# Side-chain swaps in a minibinder for a YbhB/YbcL family protein

The site on this YbhB/YbcL family Raf kinase inhibitor-like protein posed a problem of mixed chemistry. Built mostly from loops, it set tryptophans and prolines close to acidic and basic side chains, so a binder had to accommodate both greasy surface and charge. All structures and outcomes here were model predictions, and experiments might disagree.

Target sequence: MKLESSDFKHGEAIPSVFTCQGEDRSPSLKISDVPAEAKSLVLILDDPDAPNGRWVHWLVWNIPPETGGIDGNHVPKEAVQGKNSWGRTSYGGPCPPSGTHRYFFKLYALDEMLSLSSADVKALEKEMEPYIIDQSELMGTYSKK

Starting binder, a helical design of 69 residues: REDAAELFKRFDNYLKAGDEKGALEILEELKKRDAEMFMGAVRDVRRNKEVSPELKRQAEELVEEYDNQ

A model of the two together, with the target as the first chain:
Amino acid sequence: MKLESSDFKHGEAIPSVFTCQGEDRSPSLKISDVPAEAKSLVLILDDPDAPNGRWVHWLVWNIPPETGGIDGNHVPKEAVQGKNSWGRTSYGGPCPPSGTHRYFFKLYALDEMLSLSSADVKALEKEMEPYIIDQSELMGTYSKK
Amino acid sequence: REDAAELFKRFDNYLKAGDEKGALEILEELKKRDAEMFMGAVRDVRRNKEVSPELKRQAEELVEEYDNQ
């Protein structure tokens, strides 16, 4: 399974338009080579470099496995958005106060649908863990401009 | 003891009410407690068209303190 963006390559800087210094919208994500057994996908955006530990920017589950692309304006109707670390059920872009942080878009293929109607990252990861059949990631960096 | 998430919620309420003194006090407290929550609040100040130029300037001054670390 592959996760890519037309807006940046793995390991490259995320353009500021996708951050708190710009429009704070999600970058374009392309999904390919999803396992035939997959019944749903999960997307988690997090930052392991935040001063107080892992910071979760975006949670989306029950994404249809045939979904080829996602951004903040085109999340499939069937999908559910969870609580990021600000407590909001939406994308929150990179917004580091200092230094260069790594931002990981993590994609998981599940062989089940999840029945969660709302969750934070802890609840989502606990619920999905038994059903993971594939995963991939895309990493971008950001430093305040 | 109010945690950073509860402070962020009160910050939102102060902004909606137009209480910029209350909002600034919470910005200063968030900056001490949680840098990521603080930057989320600054993002909201930057993007809010009804916030005064003064609060926007004050928020940017608080951010500049990280630039001088």
């Amino acid at each position: 399974m592959k996760l890519e963006s037309s807006d940046f390559k793995h390991g490259e800087a995320i353009p500021s338009v996708f951050t708190c210094q710009g429009e704070d919208r999600s970058p374009s994500l392309k999904i390919s080579d999803v396992p035939a057994e997959a019944k749903s996908l999960v997307l988690i955006l997090d930052d392991p470099d935040a001063p107080n530990g892992r910071w979760v920017h975006w949670l989306v589950w029950n994404i249809p496995p045939e979904t080829g692309g996602i951004d903040g304006n085109h999340v499939p109707k069937e999908a559910v958005q969870g609580k990021n670390s600000w407590g909001r059920t939406s994308y929150g872009g990179p917004c580091p106060p200092s230094g260069t942080h790594r931002y990981f878009f993590k994609l998981y293929a599940l062989d089940e649908m999840l029945s969660l109607s709302s969750a934070d990252v802890k609840a989502l990861e606990k619920e999905m863990e038994p059903y993971i059949i594939d995963q991939s990631e895309l990493m971008g960096t950001y430093s305040k401009k | 003891r109010e945690d950073a998430a509860e402070l962020f919620k009160r910050f939102d309420n102060y902004l909606k009410a137009g209480d910029e003194k209350g909002a600034l006090e919470i910005l200063e407290e968030l900056k001490k407690r949680d840098a990521e929550m603080f930057m989320g609040a600054v993002r909201d100040v930057r993007r809010n068209k009804e916030v005064s130029p003064e609060l926007k300037r004050q928020a940017e001054e608080l951010v500049e303190e990280y630039d001088n670390q």

At the start, the binder's third helix lay across target W55, W86 and P97 and reached target D24 and R88. Its first helix also met target W86 and R88, and its fourth met target P97 and K144. Each round made one swap in the reference, the top-ranked design at that point, and only a swap that ranked better was carried forward.

## Round 1: A35V

A35V, at the start of the binder's third helix, left the ranking essentially unchanged. Alanine had rested against target P97, and the branched valine reached target P51 as well. The added nonpolar contact brought no evident benefit, so alanine stayed.

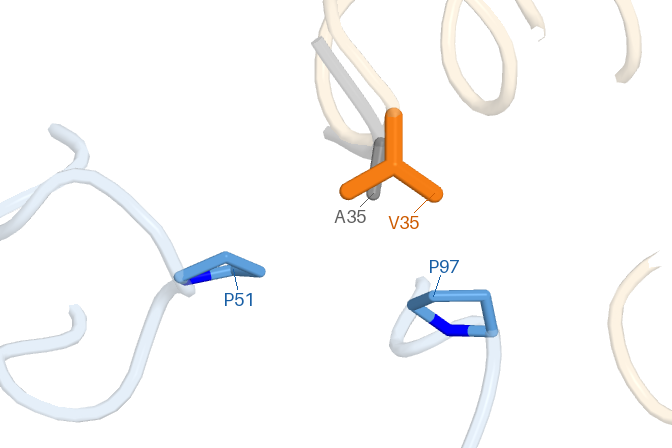
A35V beside target P51 and P97, with the old side chain in gray, the new one in orange and target residues in blue. Throughout, dashed lines are the polar contacts of just the one model drawn; the description keeps to bonds found in a majority of the models.

## Round 2: R47H

With R47H, further along the third helix, the design ranked better and became the reference. Arginine had hydrogen-bonded to the backbone of target G22 and E23. Histidine kept the bond to G22 and settled against target C20. A ring may have suited this loop better than a long, flexible, charged chain.

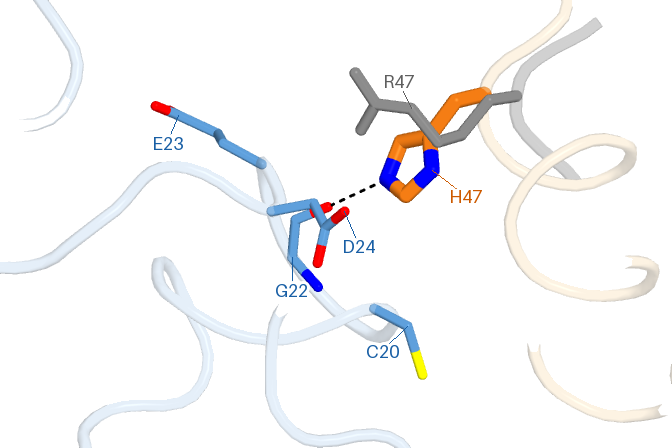
R47H with target C20, G22, E23 and D24.

## Round 3: R43P

R43P ranked far worse than the reference. There, binder R43 formed a salt bridge with target D24, hydrogen-bonded to the backbone of target G93, and lay against target C20, W86 and G92. The proline variant could not be placed reliably on the target, so its contacts were unknown. Proline lacks both the charge and a backbone NH, and it probably also disturbed the middle of the third helix.

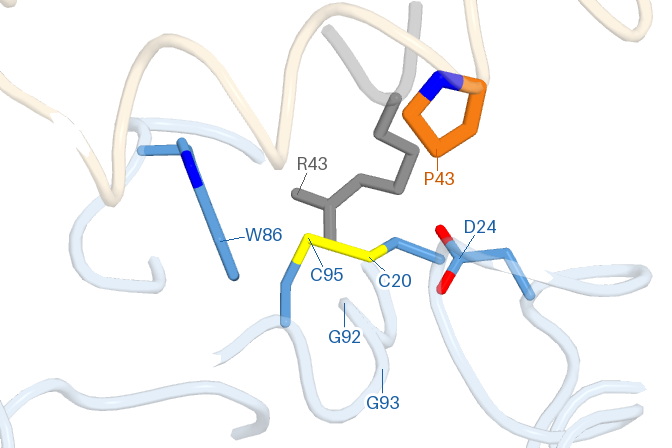
R43P with target C20, D24, W86, G92 and G93.

## Round 4: R43K

Putting lysine at the same position, R43K, gave a design that ranked worse. Lysine retained the salt bridge to target D24 and the contact with C20, but lost target W86, G92 and G93 and sat near the positive target R88. Binder H47 also came away from target C20. Charge alone seemed an incomplete substitute for arginine's broad, flat guanidinium group.

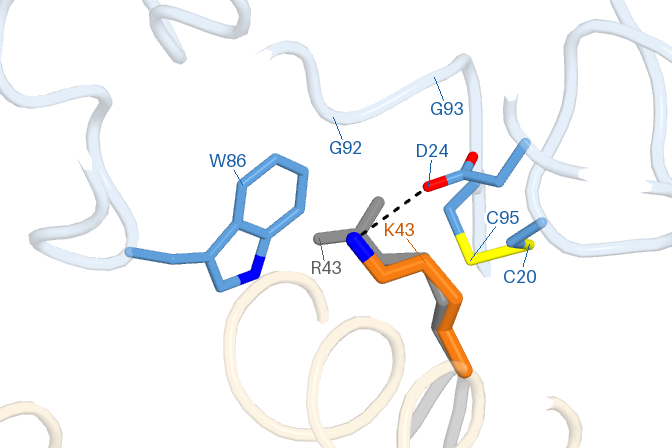
R43K among target C20, D24, W86, G92 and G93.

## Round 5: E36P

The design ranked worse with E36P, in the first turn of the third helix. Glutamate had touched target A50, P51 and W55, with its charge near the acidic target D47. Proline removed that charge, kept a backbone hydrogen bond to target W86, and traded A50 for target P97. Elsewhere, binder D34 left target W55, and binder R43 lay close to target R88. The short, rigid ring perhaps fitted too poorly to profit from any relief of repulsion.

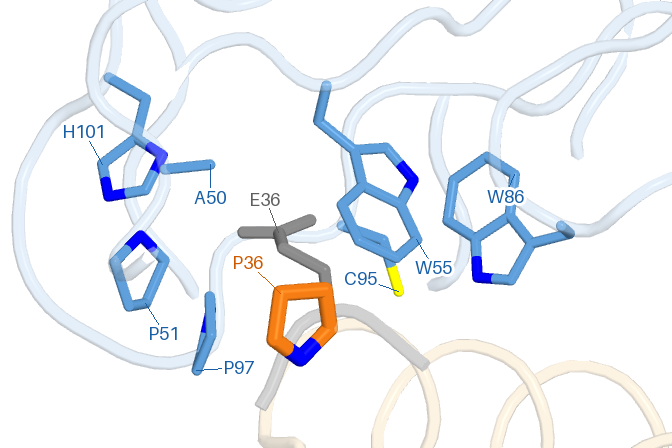
E36P with target A50, P51, W55, W86 and P97.

## Round 6: V63Y

V63Y, in the fourth helix, ranked worse. Like valine, tyrosine touched target K144 and made a backbone hydrogen bond with it, and it added a hydrogen bond to target Q21. Binder D67 gained contact with K144, while binder D34 lost target W55 and binder R43 neared target R88. These mixed changes offered no clear cause, but an extra hydrogen bond was evidently no guarantee of improvement.

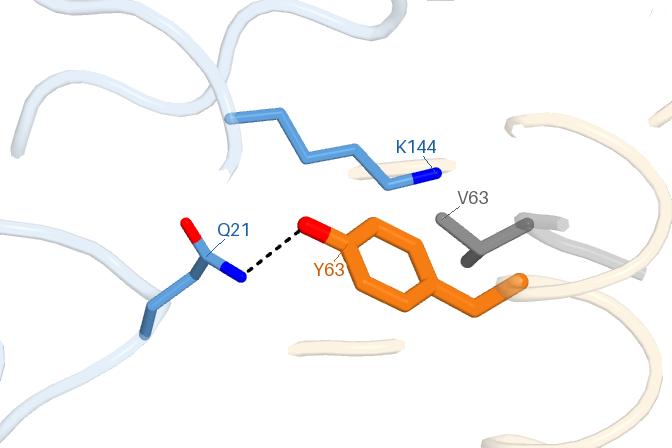
V63Y next to target Q21 and K144.

## Round 7: E36M

E36M ranked better and joined R47H in the reference. Methionine preserved glutamate's contacts with target A50, P51 and W55 and the backbone bond to W86, added target P97, and put no negative charge near target D47. A flexible, nonpolar chain probably matched this largely hydrophobic pocket, reaching A50 where proline had not.

The gain came although binder D34 lost target W55, binder H47 lost target C20, and binder R43 approached target R88. The D34 and R43 changes had also appeared in rounds 5 and 6, so they were unlikely to explain those setbacks alone.

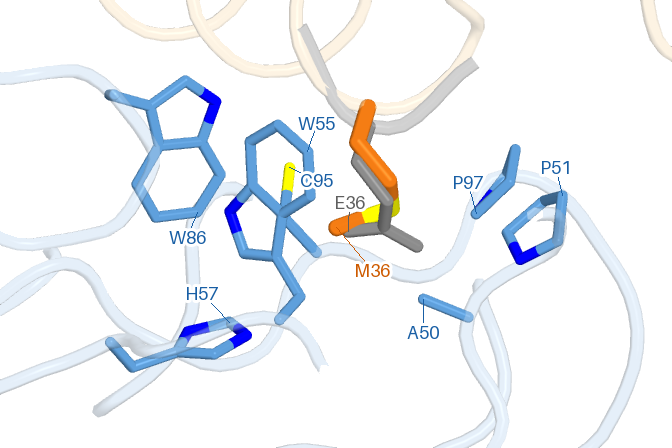
E36M amid target A50, P51, W55, W86 and P97.

## Round 8: D67G

The ranking hardly moved with D67G, near the binder's C-terminus. Aspartate had formed a salt bridge with target K144, which glycine only grazed. That ion pair appeared dispensable, as charge pairs often are when water competes for them. The reference kept aspartate.

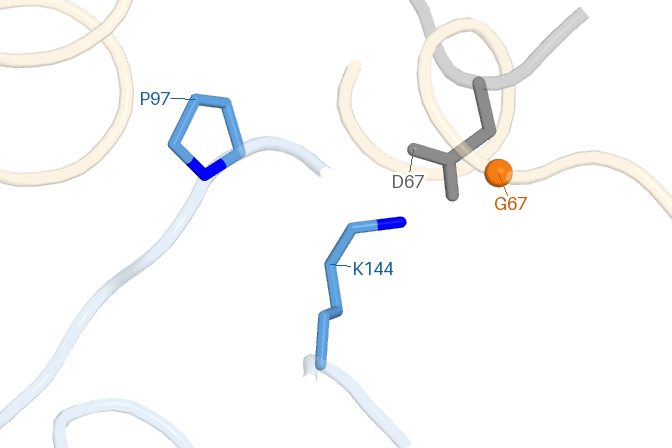
D67G near target P97 and K144.

## Round 9: R43M

R43M produced a design that ranked far worse. Methionine still touched target C20 and D24, but it lost the salt bridge to D24 and the contact with target W86. Removing a positive charge from beside target R88 did not compensate. Together with the milder setback for lysine, this suggested that both the charge and the shape of arginine mattered.

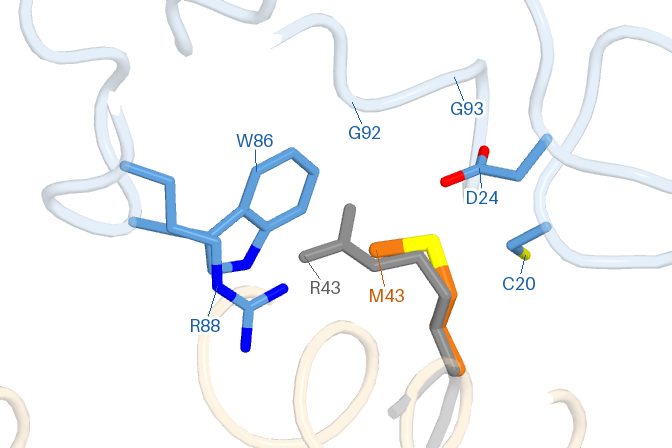
R43M with target C20, D24, W86 and R88.

## Round 10: R46Y

R46Y, in the third helix, ranked roughly level with the reference and was not kept. Arginine had donated a hydrogen bond to the backbone of target C20, whereas tyrosine found no lasting partner on the target. That bond apparently contributed little.

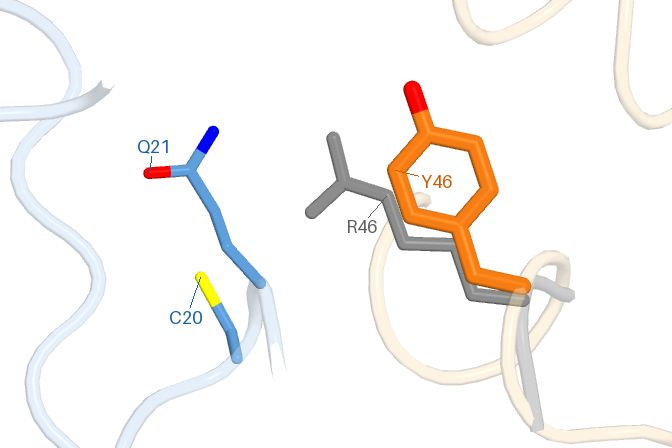
R46Y beside target C20 and Q21.

## Round 11: M36F

After M36F, the design ranked worse. Phenylalanine kept methionine's contacts with target A50, P51, W55 and P97 and the backbone bond to W86, and it extended to target H101. No lost contact accounted for the result. The pocket may have accommodated a slender, adaptable chain more easily than a rigid ring, whether that of phenylalanine or proline.

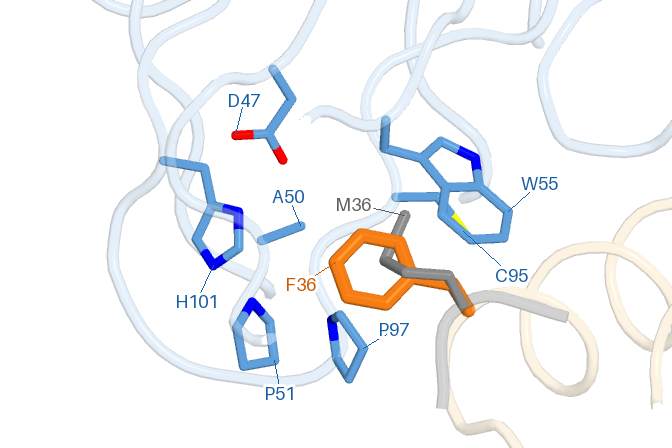
M36F with target A50, P51, W55, P97 and H101.

## Round 12: D12I

D12I, in the first helix, made no real difference to the ranking. The salt bridge to target R88 disappeared, and isoleucine did not engage the target consistently. Binder F8 lost target R88 and binder R43 lost target W86, while binder G40 gained a backbone hydrogen bond to R88. Either these changes offset one another or each mattered little. Aspartate remained.

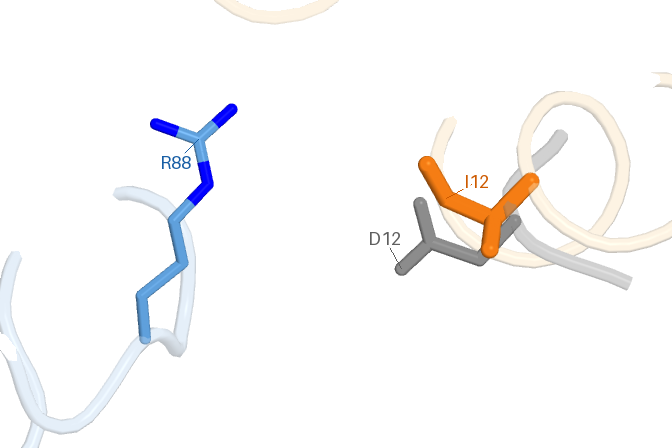
D12I and target R88.

## Round 13: M37L

The M37L variant ranked on a par with the reference. From the third helix, leucine leaned on target W55 and W86 just as methionine had. The two side chains are similar in size and both nonpolar, which probably made them interchangeable here. The swap was not carried forward.

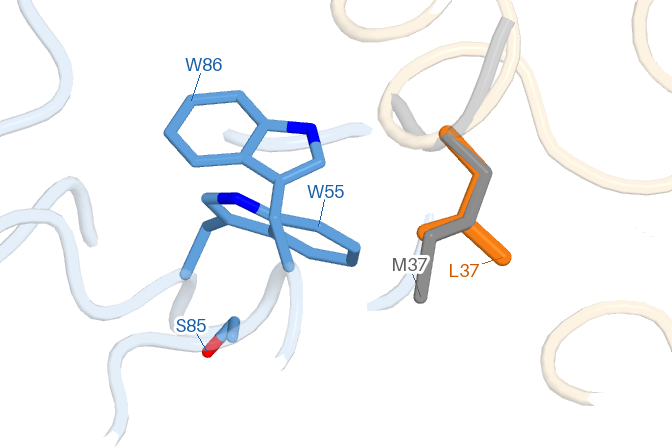
M37L with target W55, S85 and W86.

## Round 14: D44W

D44W, in the third helix, ranked worse. Aspartate had formed a salt bridge with target R88, and tryptophan merely lay against that residue. Binder F8 lost its contact with R88 too, while binder R43 moved clear of it and regained target G92 and G93. An aromatic face can interact well with arginine, but here it seemed a poor replacement for a negative charge.

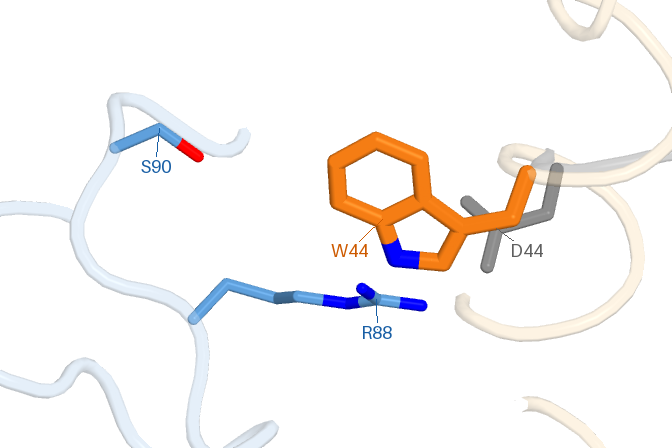
D44W beside target R88 and S90.

## Round 15: H47Y

H47Y ranked neither clearly better nor worse, so histidine stayed. In the reference, histidine hydrogen-bonded to the backbone of target G22. Tyrosine bonded to the backbone of both target C20 and G22 and spread over target E23 and D24. Either ring appeared acceptable, and the contacts did not explain why the wider footprint earned nothing.

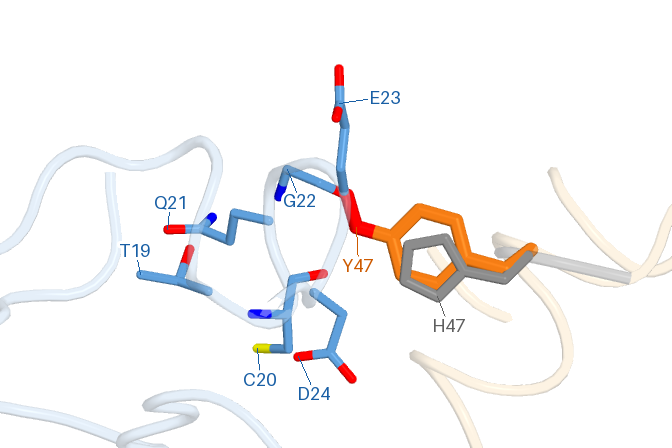
H47Y along target residues T19 to D24.

## Round 16: D67F

With D67F, the design ranked far worse. Phenylalanine lay against target K144 in place of the salt bridge, and binder R43 was no longer close to target R88. Glycine had given up the same bridge harmlessly, so the bulky ring was the likelier cause. It may have altered how the binder sat, though the contacts did not account for so large a drop.

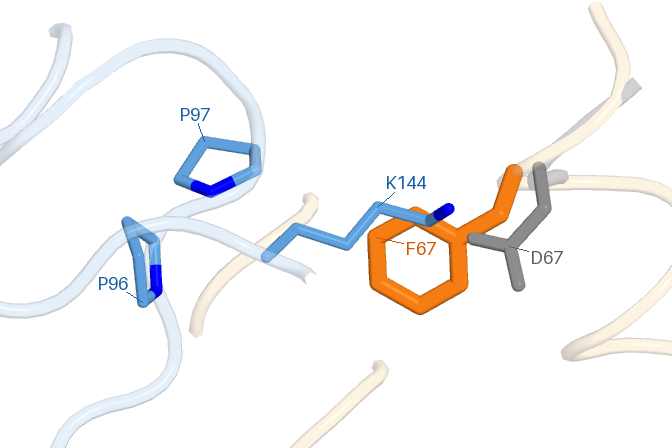
D67F near target P96, P97 and K144, with the old binder superimposed on the new pose.

## Round 17: M37F

M37F ranked better and was taken into the reference. Phenylalanine met the same partners as methionine, target W55 and W86. Since leucine had changed little, the benefit plausibly came from setting a larger, aromatic surface against the tryptophans. It came despite binder R43 losing its salt bridge to target D24 and binder R46 losing its hydrogen bond to target C20, which suggested that R43 offered more than that bridge.

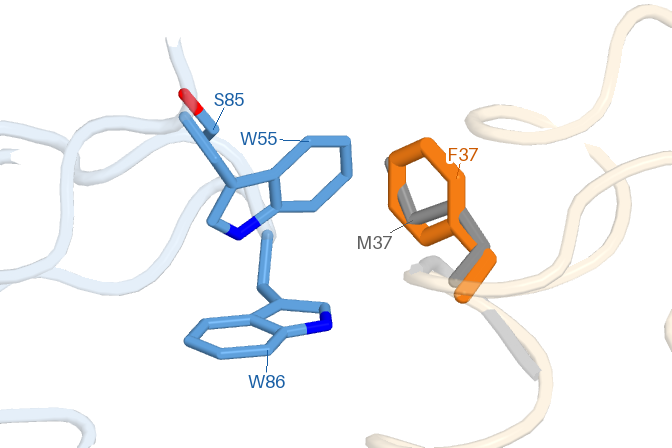
M37F with target W55, S85 and W86.

## Round 18: D44N

The swap D44N ranked worse. Asparagine, close to aspartate in size but neutral, replaced the salt bridge to target R88 with a hydrogen bond. Binder F8 again lost R88, and the return of the bridge between binder R43 and target D24 did not make up the difference. Both swaps at position 44 thus pointed to a role for the negative charge, perhaps partly in holding R88 against F8.

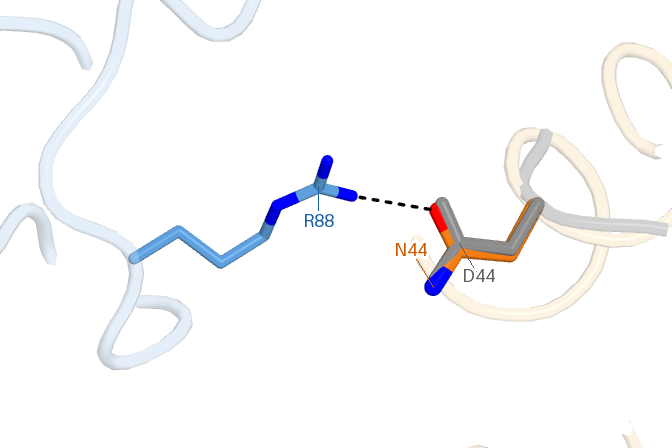
D44N and target R88.

## The design with R47H+E36M+M37F

The best design overall carried R47H+E36M+M37F, all in the third helix. It ranked far better than the starting binder, and its interface was predicted with confidence.

Final sequence: REDAAELFKRFDNYLKAGDEKGALEILEELKKRDAMFFMGAVRDVRHNKEVSPELKRQAEELVEEYDNQ

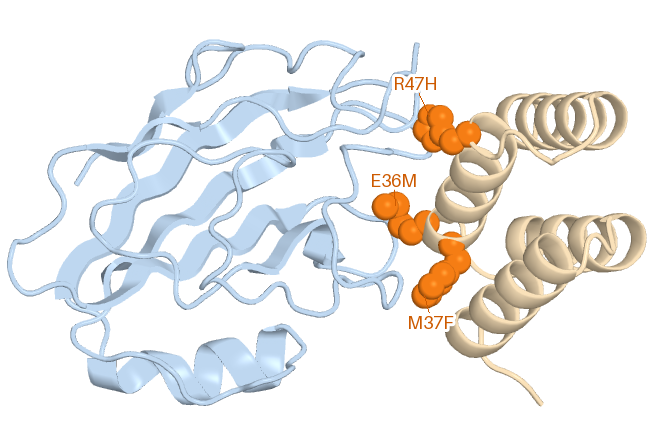
The whole final complex, with the target in pale blue, the binder in pale orange and the side chains changed by R47H+E36M+M37F as orange spheres.

## What the predictions favored for this target

The predictions favored an interface carried by the binder's third helix, with nonpolar residues at its start. Position 36 did best with flexible methionine among target A50, P51, W55 and P97, and position 37 with aromatic phenylalanine against target W55 and W86. Further along, the preferences turned polar: arginine at 43 beside target C20, D24 and W86, aspartate at 44 opposite target R88, and a hydrogen-bonding ring at 47, histidine or tyrosine, by the backbone of target G22.

Binder F8, M39 and Y66 also touched the target but were never varied. Positions 12, 35 and 46 tolerated the swaps tried, and the salt bridges from 12 and 67 could each be given up with little predicted cost.

The modelled rankings argued against replacing binder R43, even with lysine, and against neutralizing binder D44. They also disfavored glutamate or a rigid ring at 36 and bulky aromatics at 63 and 67. Extra contacts alone were a poor guide, and matching a side chain's shape and charge to its surroundings appeared to count for more.